A tryptophan, with its broad aromatic face, stands out among the small, polar and aliphatic side chains at this helical site. The target is a t-SNARE coiled-coil homology domain-containing protein, possibly just one domain of it, and the binder is a 93-residue helical minibinder. All structures and binding effects here are predictions, and none has been measured.

Target sequence: MSEVEKTQLDYFRDVTSQLKEMRHYAQNNTETLSAQWLAFDAGEYKHKEFADQINTLLNEQGKLLDNIDATIQNIDIEINHQEQES

Starting binder: SKRREKIKKKLLQRIDYSLILAEQKVEKGINVENAKELIDLLKTLKAQVEAGDVDAAQATIDKIAKKAKKVFDPSEADLIEKALQEKLDELLQ

Backbone model:
């Protein structure tokens, strides 16, 4: 029995699924980093420089989340466009 | 003043990250009813701080402290309350 070849659209859908999983991890990272930031900024083990470093990581997670969402949206637009043509 | 704006900016930052924590409780289906109410209170506090309404902000922090204990474990709820109250107190000096 031959294997069914993956279409371009099938691969596009695979990538969006993988990006949604990556988005989930980035959201979890943001939660963890937010708790760490509050602890360093206001907590028992207050440490300004570490709070600043955690805030930098939070900014990078935010950029990653935005870029993942934009990429998913662009791939979904192309999937929808090709589905309308068929 | 430069000092007051720096304290206000820090308070707003503490509110924003507290919002992230509460929003994740809703996303994970943990204490959702209380977490949604806490989110509304945190958004209200943010608007009050932005408007400079410090008396309203104090009343809202008191409500947040009570609600946070229904959403988070005790140490995390206490940290959120301490973080918000500390900066509001500094803003009032």
């Amino acid at each position: 029995m031959s294997e069914v070849e993956k279409t371009q659209l099938d691969y596009f859908r695979d990538v969006t699924s993988q990006l949604k999983e990556m988005r989930h991890y980035a959201q979890n990272n943001t939660e963890t980093l937010s708790a760490q930031w509050l602890a360093f900024d206001a907590g028992e083990y207050k440490h300004k420089e570490f709070a600043d470093q955690i805030n930098t990581l939070l900014n990078e997670q935010g950029k990653l989340l935005d870029n993942i969402d934009a990429t998913i949206q662009n791939i979904d637009i192309e999937i929808n466009h090709q589905e309308q043509e068929s | 003043s430069k000092r007051r704006e720096k304290i206000k900016k820090k308070l707003l930052q503490r509110i924003d990250y507290s919002l992230i924590l509460a929003e994740q409780k809703v996303e994970k289906g943990i204490n959702v009813e209380n977490a949604k109410e806490l989110i509304d209170l945190l958004k209200t506090l943010k608007a009050q701080v932005e408007a400079g309404d410090v008396d309203a902000a104090q009343a809202t922090i008191d409500k947040i402290a009570k609600k946070a204990k229904k959403v988070f474990d005790p140490s995390e709820a206490d940290l959120i309350e301490k973080a918000l109250q500390e900066k509001l107190d500094e803003l009032l000096q």

The binder's first helix runs past that tryptophan, W37, toward the target's E31, while its fourth helix meets the target's L38, A39 and A42. Each trial makes substitutions in the parent, the best design so far.

Q: Binder I20 packs on target T30 and S34, and binder L79 on target L38, A39 and A42. What do I20L and L79K do?

A: Computed binding goes down sharply, and no reliable pose emerges. Lysine's charge probably suits that nonpolar patch poorly, though the reshaped side chain at 20 may contribute.

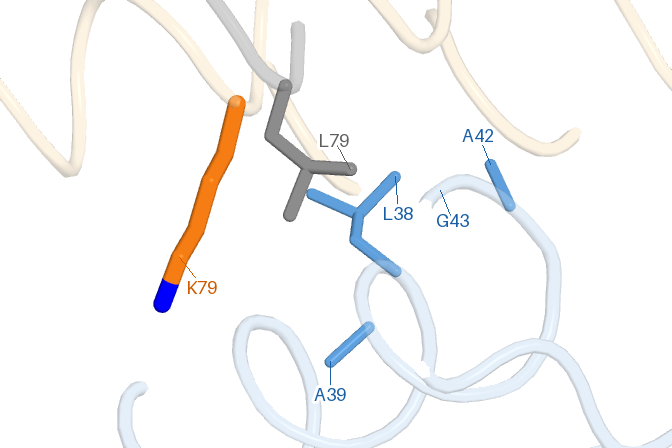
L79K near target L38, A39, A42 and G43, with the old side chain gray, the new one orange and target residues blue, as in all close-ups. Only one of the repeated predictions is pictured each time, with dashes for its possible hydrogen bonds; a bond that most other predictions lack is treated as absent in the text.

Q: Binder L21 lies against target E31, S34 and A35, binder Q24 touches E31, and binder A83 grazes L38 and A42. How do L21M, Q24N and A83Q fare?

A: Computed binding goes far down, leaving the pose uncertain. Longer side chains at 21 and 83 may crowd the interface.

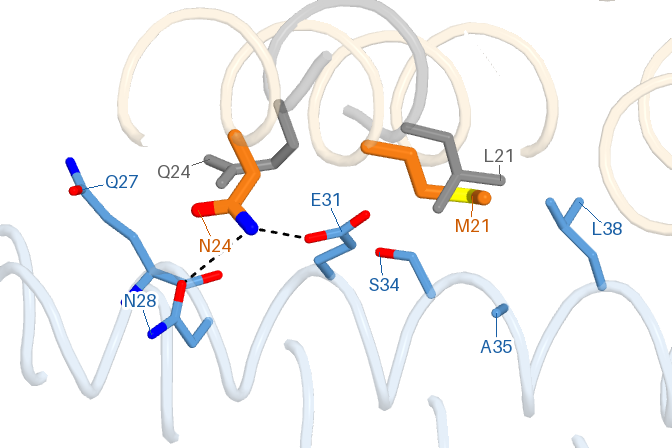
L21M and Q24N near target N28, E31, S34 and A35.

Q: Binder V54, in the third helix, and D73, in a loop, make no lasting target contact. What follows from V54P and D73P?

A: Computed binding holds about level, and the parent stays. Neither proline engages the target, which probably explains the indifference.

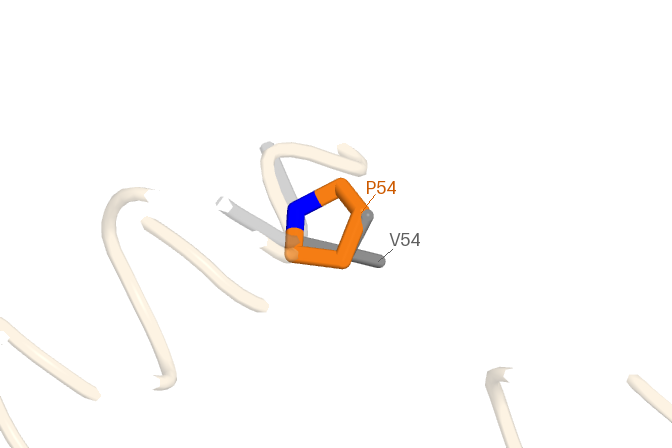
V54P, with no target residue close enough to draw.

Q: Binder Q13 and Y17 both pack on target W37 and hydrogen-bond to N55, and Y17 also touches S34 and L58. What about Q13M with Y17K?

A: Computed binding goes up, and both substitutions enter the parent. M13 stays on W37 but gives up its hydrogen bond. K17 keeps the tyrosine's contacts and adds target L38. Methionine and lysine's hydrocarbon stem plausibly mould to this nonpolar surface, while the lysine tip reaches N55.

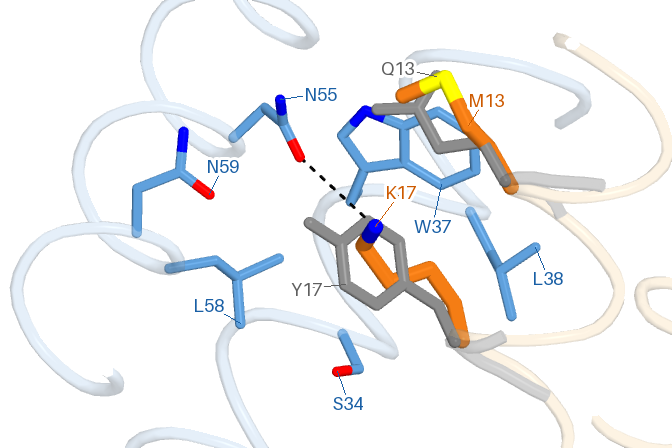
Y17K and Q13M near target S34, W37, L38, N55 and L58.

Q: Binder K10 packs on target W37 and forms a salt bridge with D41, binder K17 bonds to N55, and binder E27 brushes the target's Q27. What comes of K10E, K17R and E27D?

A: The trial sends computed binding steeply down, with no trustworthy pose. Placing a negative charge beside D41 is a likely cause, so arginine at 17 cannot be judged separately.

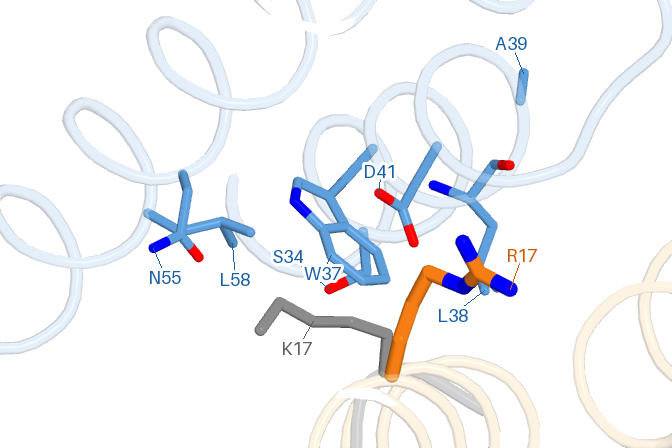
K17R, laid onto the parent's pose, near target W37, L38, N55 and L58.

Q: In this parent, binder Q24 touches target E31 and hydrogen-bonds to N28. Binder E27 only skims the target's Q27, and binder K70 has no stable contact. What happens with Q24N, E27R and K70L?

A: Up goes computed binding, and all three are carried forward. N24 keeps E31 but loses the bond to target N28. Binder R27 now makes that bond and packs on the target's Q27, while L70 stays off the interface. Arginine's reach and donor groups may suit this polar edge, although its share of the gain is not isolated.

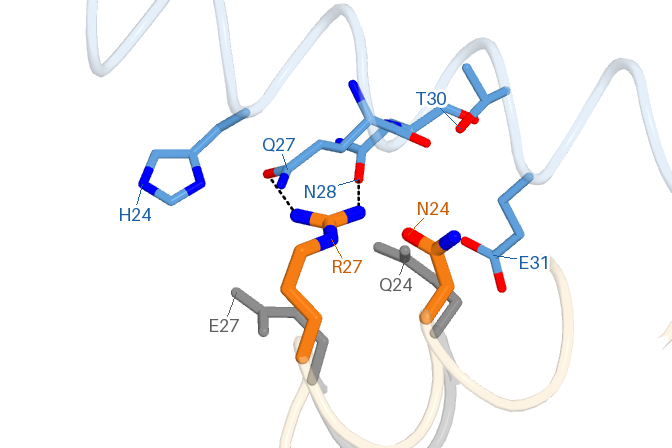
Q24N and E27R near target H24, Q27, N28 and E31.

Q: On the binder's fourth helix, E76 grazes target A35 and I80 has no regular target contact. How do E76L and I80V compare?

A: Computed binding goes up, making this the new parent. L76 still only grazes A35, and V80 lightly touches target L38. Such faint contacts do not explain the gain.

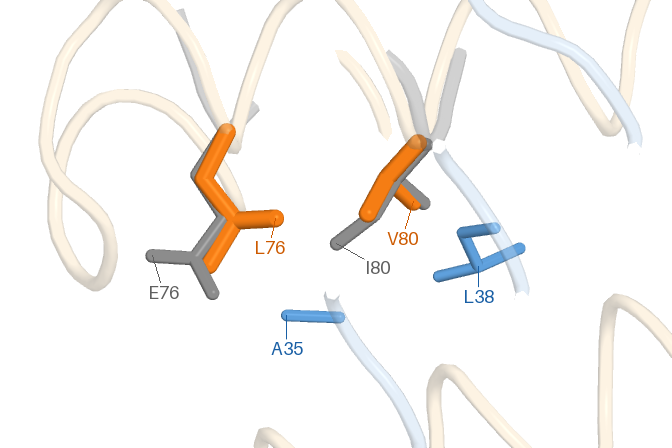
E76L and I80V near target A35 and L38.

Q: Binder K17 now lies on target W37, L38 and L58 and bonds to N55, while binder I20 rests on T30 and S34. What do K17E and I20F bring?

A: Computed binding goes down a long way, and the binder cannot be placed with confidence. Glutamate has less hydrocarbon stem than lysine and cannot donate a hydrogen bond, while phenylalanine may be too bulky.

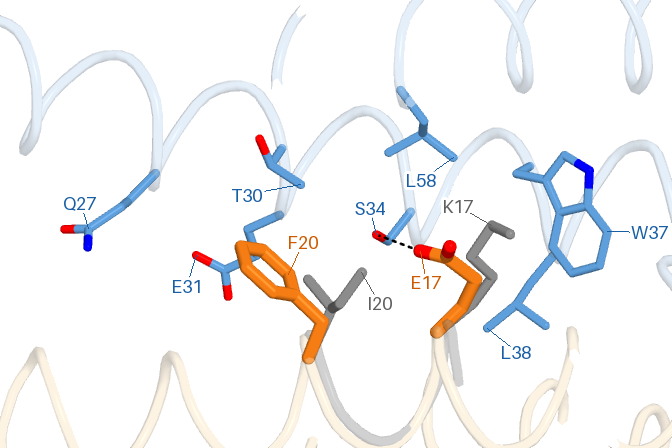
K17E and I20F near target T30, S34, W37, L38 and L58.

Q: Binder S18 just touches target L38. Binder R27 packs on the target's Q27 and now bonds to both H24 and N28. What is the effect of S18D and R27Q?

A: With these, computed binding goes down heavily and no dependable pose remains. Aspartate may bury a charge beside L38, and glutamine has less reach than arginine.

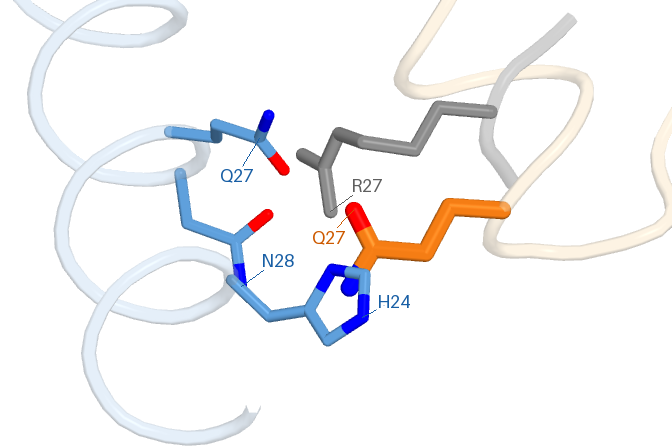
R27Q near the target's H24, Q27 and N28.

Q: Binder L21 meets target E31, S34 and A35, and binder A83 sits at the edge of L38 and A42. What about L21F with A83F?

A: Computed binding goes far down, and the pose is unresolved. Either ring could hold the helices apart where they pass close to small target side chains.

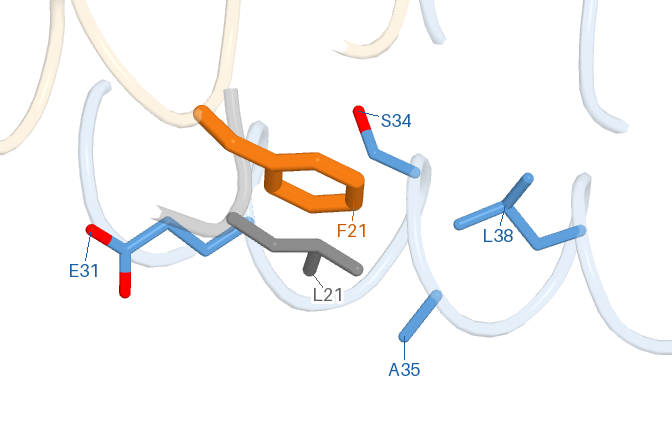
L21F near target E31, S34, A35 and L38.

Q: Binder K28 forms a salt bridge with target E31, and binder L79 covers L38, A39 and A42. How does the design respond to K28F and L79F?

A: Computed binding goes down markedly, without a credible pose. Phenylalanine at 28 cannot pair with a charge, and the ring at 79 may fit less well than leucine.

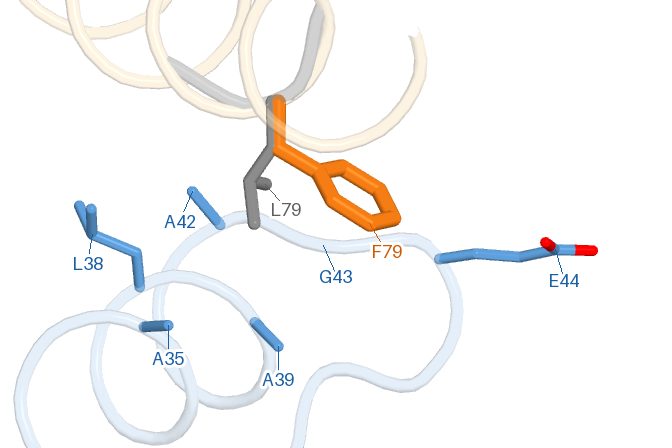
L79F, laid onto the parent's pose, near target L38, A39, A42 and G43.

Q: Binder L21 packs around target S34 and A35, and binder L79 around L38 and A39. What if L21F is paired with L79P?

A: The pair takes computed binding far down, and placement is uncertain. Besides possible crowding at 21, proline could distort the fourth helix and remove leucine's packing.

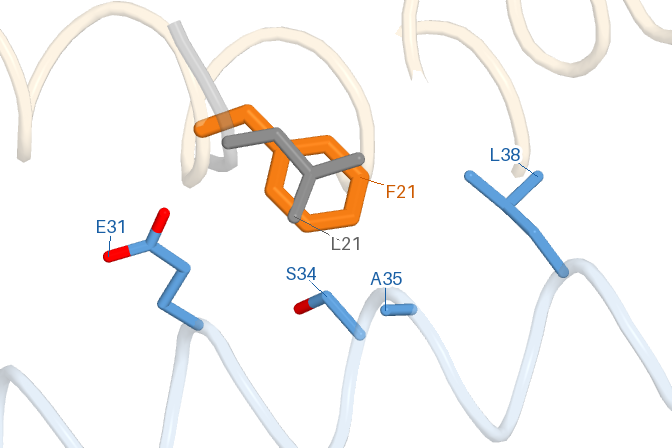
L21F beside target E31, S34, A35 and L38.

Q: Binder K17 extends across target W37 and L38 to N55 and L58, and binder N24 touches E31. What do K17N and N24Q do?

A: Computed binding goes down substantially. N17 packs on target S34, W37 and L38 and bonds to S34, but loses N55 and L58. Q24 still touches E31 and was present in earlier parents, so the short reach at 17 is the likelier cause.

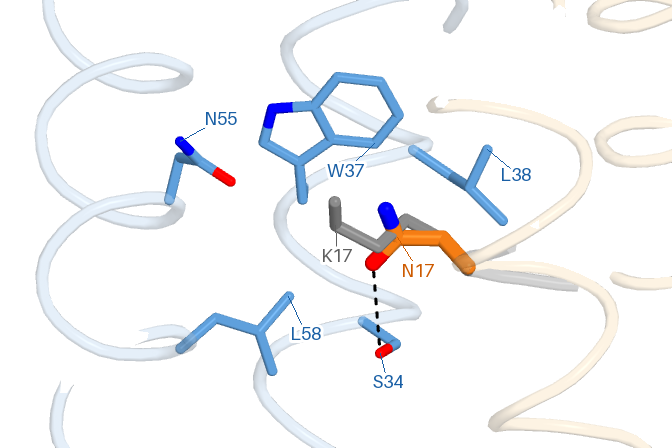
K17N near target S34, W37, L38, N55 and L58.

Q: Binder K17 reaches target N55 and L58, binder I20 packs on T30 and S34, and binder R27 bonds to H24 and N28. What follows from K17N, I20A and R27Q?

A: Computed binding goes down by a wide margin. N17 again bonds to target S34 instead of N55, and A20 scarcely reaches its neighbours. The binder's new glutamine bonds to the target's H24 and Q27 but loses N28. Shortening all three side chains probably leaves the interface too sparse.

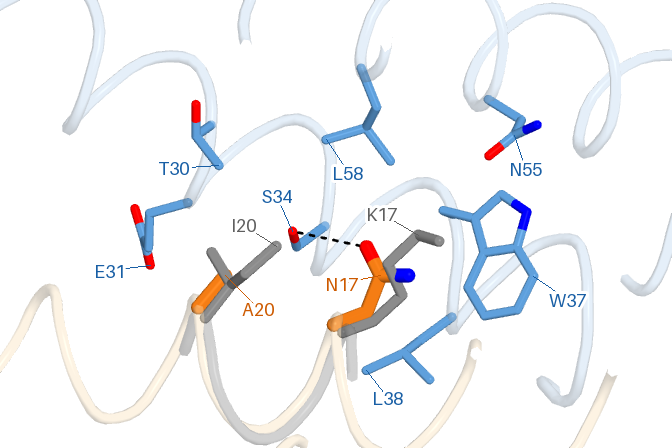
K17N and I20A near target T30, S34, W37, N55 and L58.

Q: Binder K17 bonds to target N55, binder R27 to H24 and N28, and binder K28 pairs with E31. How do K17L, R27Q and K28E fare?

A: Computed binding goes steeply down, and no convincing pose is found. Leucine cannot bond to N55, and glutamate at 28 probably repels target E31.

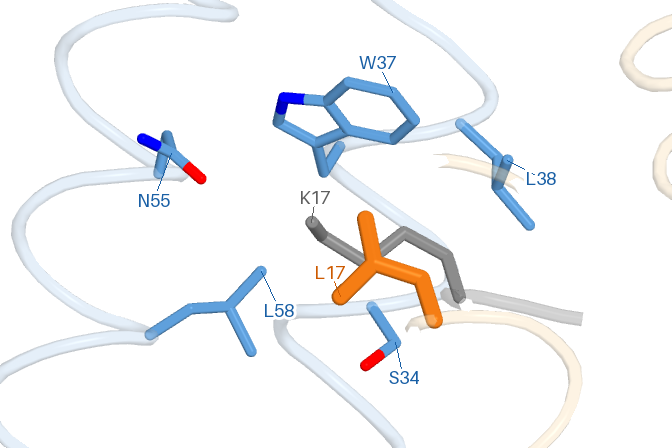
K17L near target S34, W37, L38, N55 and L58.

Q: Binder I20 contacts target T30 and S34, binder L79 packs on L38, A39 and A42, and binder K82 bonds to the A42 backbone. What comes of I20M, L79H and K82R?

A: Here computed binding goes down greatly. M20 trades target S34 for L58. H79 packs on L38 and A39 and bonds to the backbone of L38 and A42, while R82 loses steady contact. Binder K10 also leaves W37, and binder E86 loses its salt bridge to target K46. The new bonds apparently cannot offset these scattered losses.

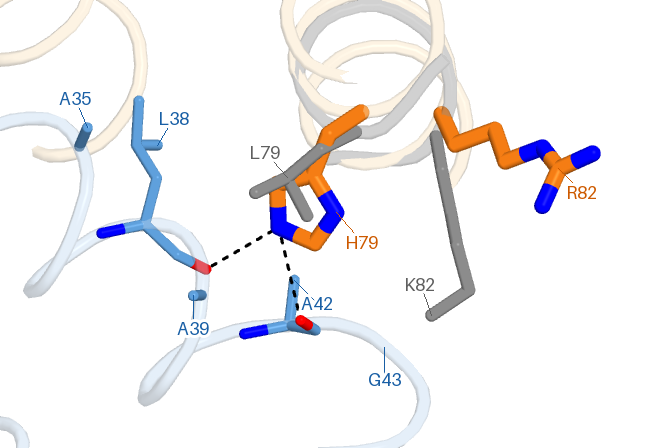
L79H and K82R near target L38, A39, A42 and G43.

Q: Binder K28 pairs with target E31, binder L79 sits on L38, A39 and A42, and binder K82 holds the A42 backbone. What about K28M, L79F and K82D?

A: Computed binding goes far down. F79 keeps leucine's contacts and adds target G43, but M28 only brushes N28 and E31, and D82 disengages. Binder N24 gains a bond to E31, while binder K87 comes near the like-charged target K46. Losing both lysines' interactions plausibly outweighs the additions.

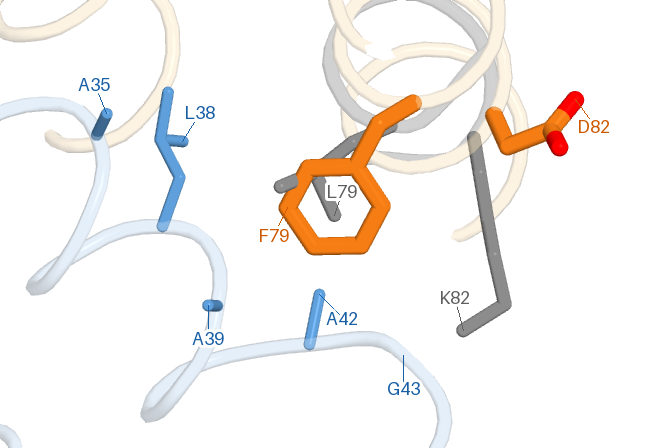
L79F and K82D near target L38, A39, A42 and G43.

The best design overall comes from the seventh trial and carries Q13M, Y17K, Q24N, E27R, K70L, E76L and I80V. Its computed binding is far above the start's, and its interface is predicted with confidence.

Final binder: SKRREKIKKKLLMRIDKSLILAENKVRKGINVENAKELIDLLKTLKAQVEAGDVDAAQATIDKIAKKAKLVFDPSLADLVEKALQEKLDELLQ

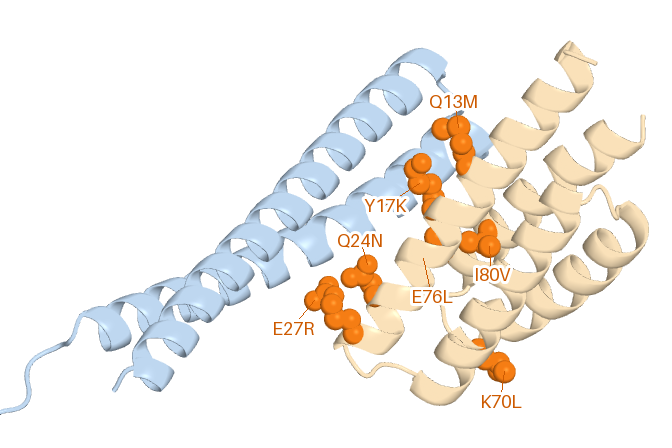
The final complex, target pale blue and binder pale orange, with side chains that differ from the start as orange spheres.

For this target, the predictions favor long, flexible side chains around W37: methionine at binder position 13, and lysine at 17 reaching target N55 and L58. They favor medium aliphatic residues, binder I20, L21 and L79, along the target surface from T30 to A42. Positive charges complete the interface, with binder K10 and R14 at target D41, K28 at E31, R27 at H24 and N28, and K82 at the A42 backbone. Binder E86 pairs with target K46.

The predictions argue against short residues at binder position 17, acids facing target D41 or E31, aromatic rings at binder positions 20, 21 and 83, and replacing L79. Every trial combines substitutions, so each preference is an inference from grouped changes.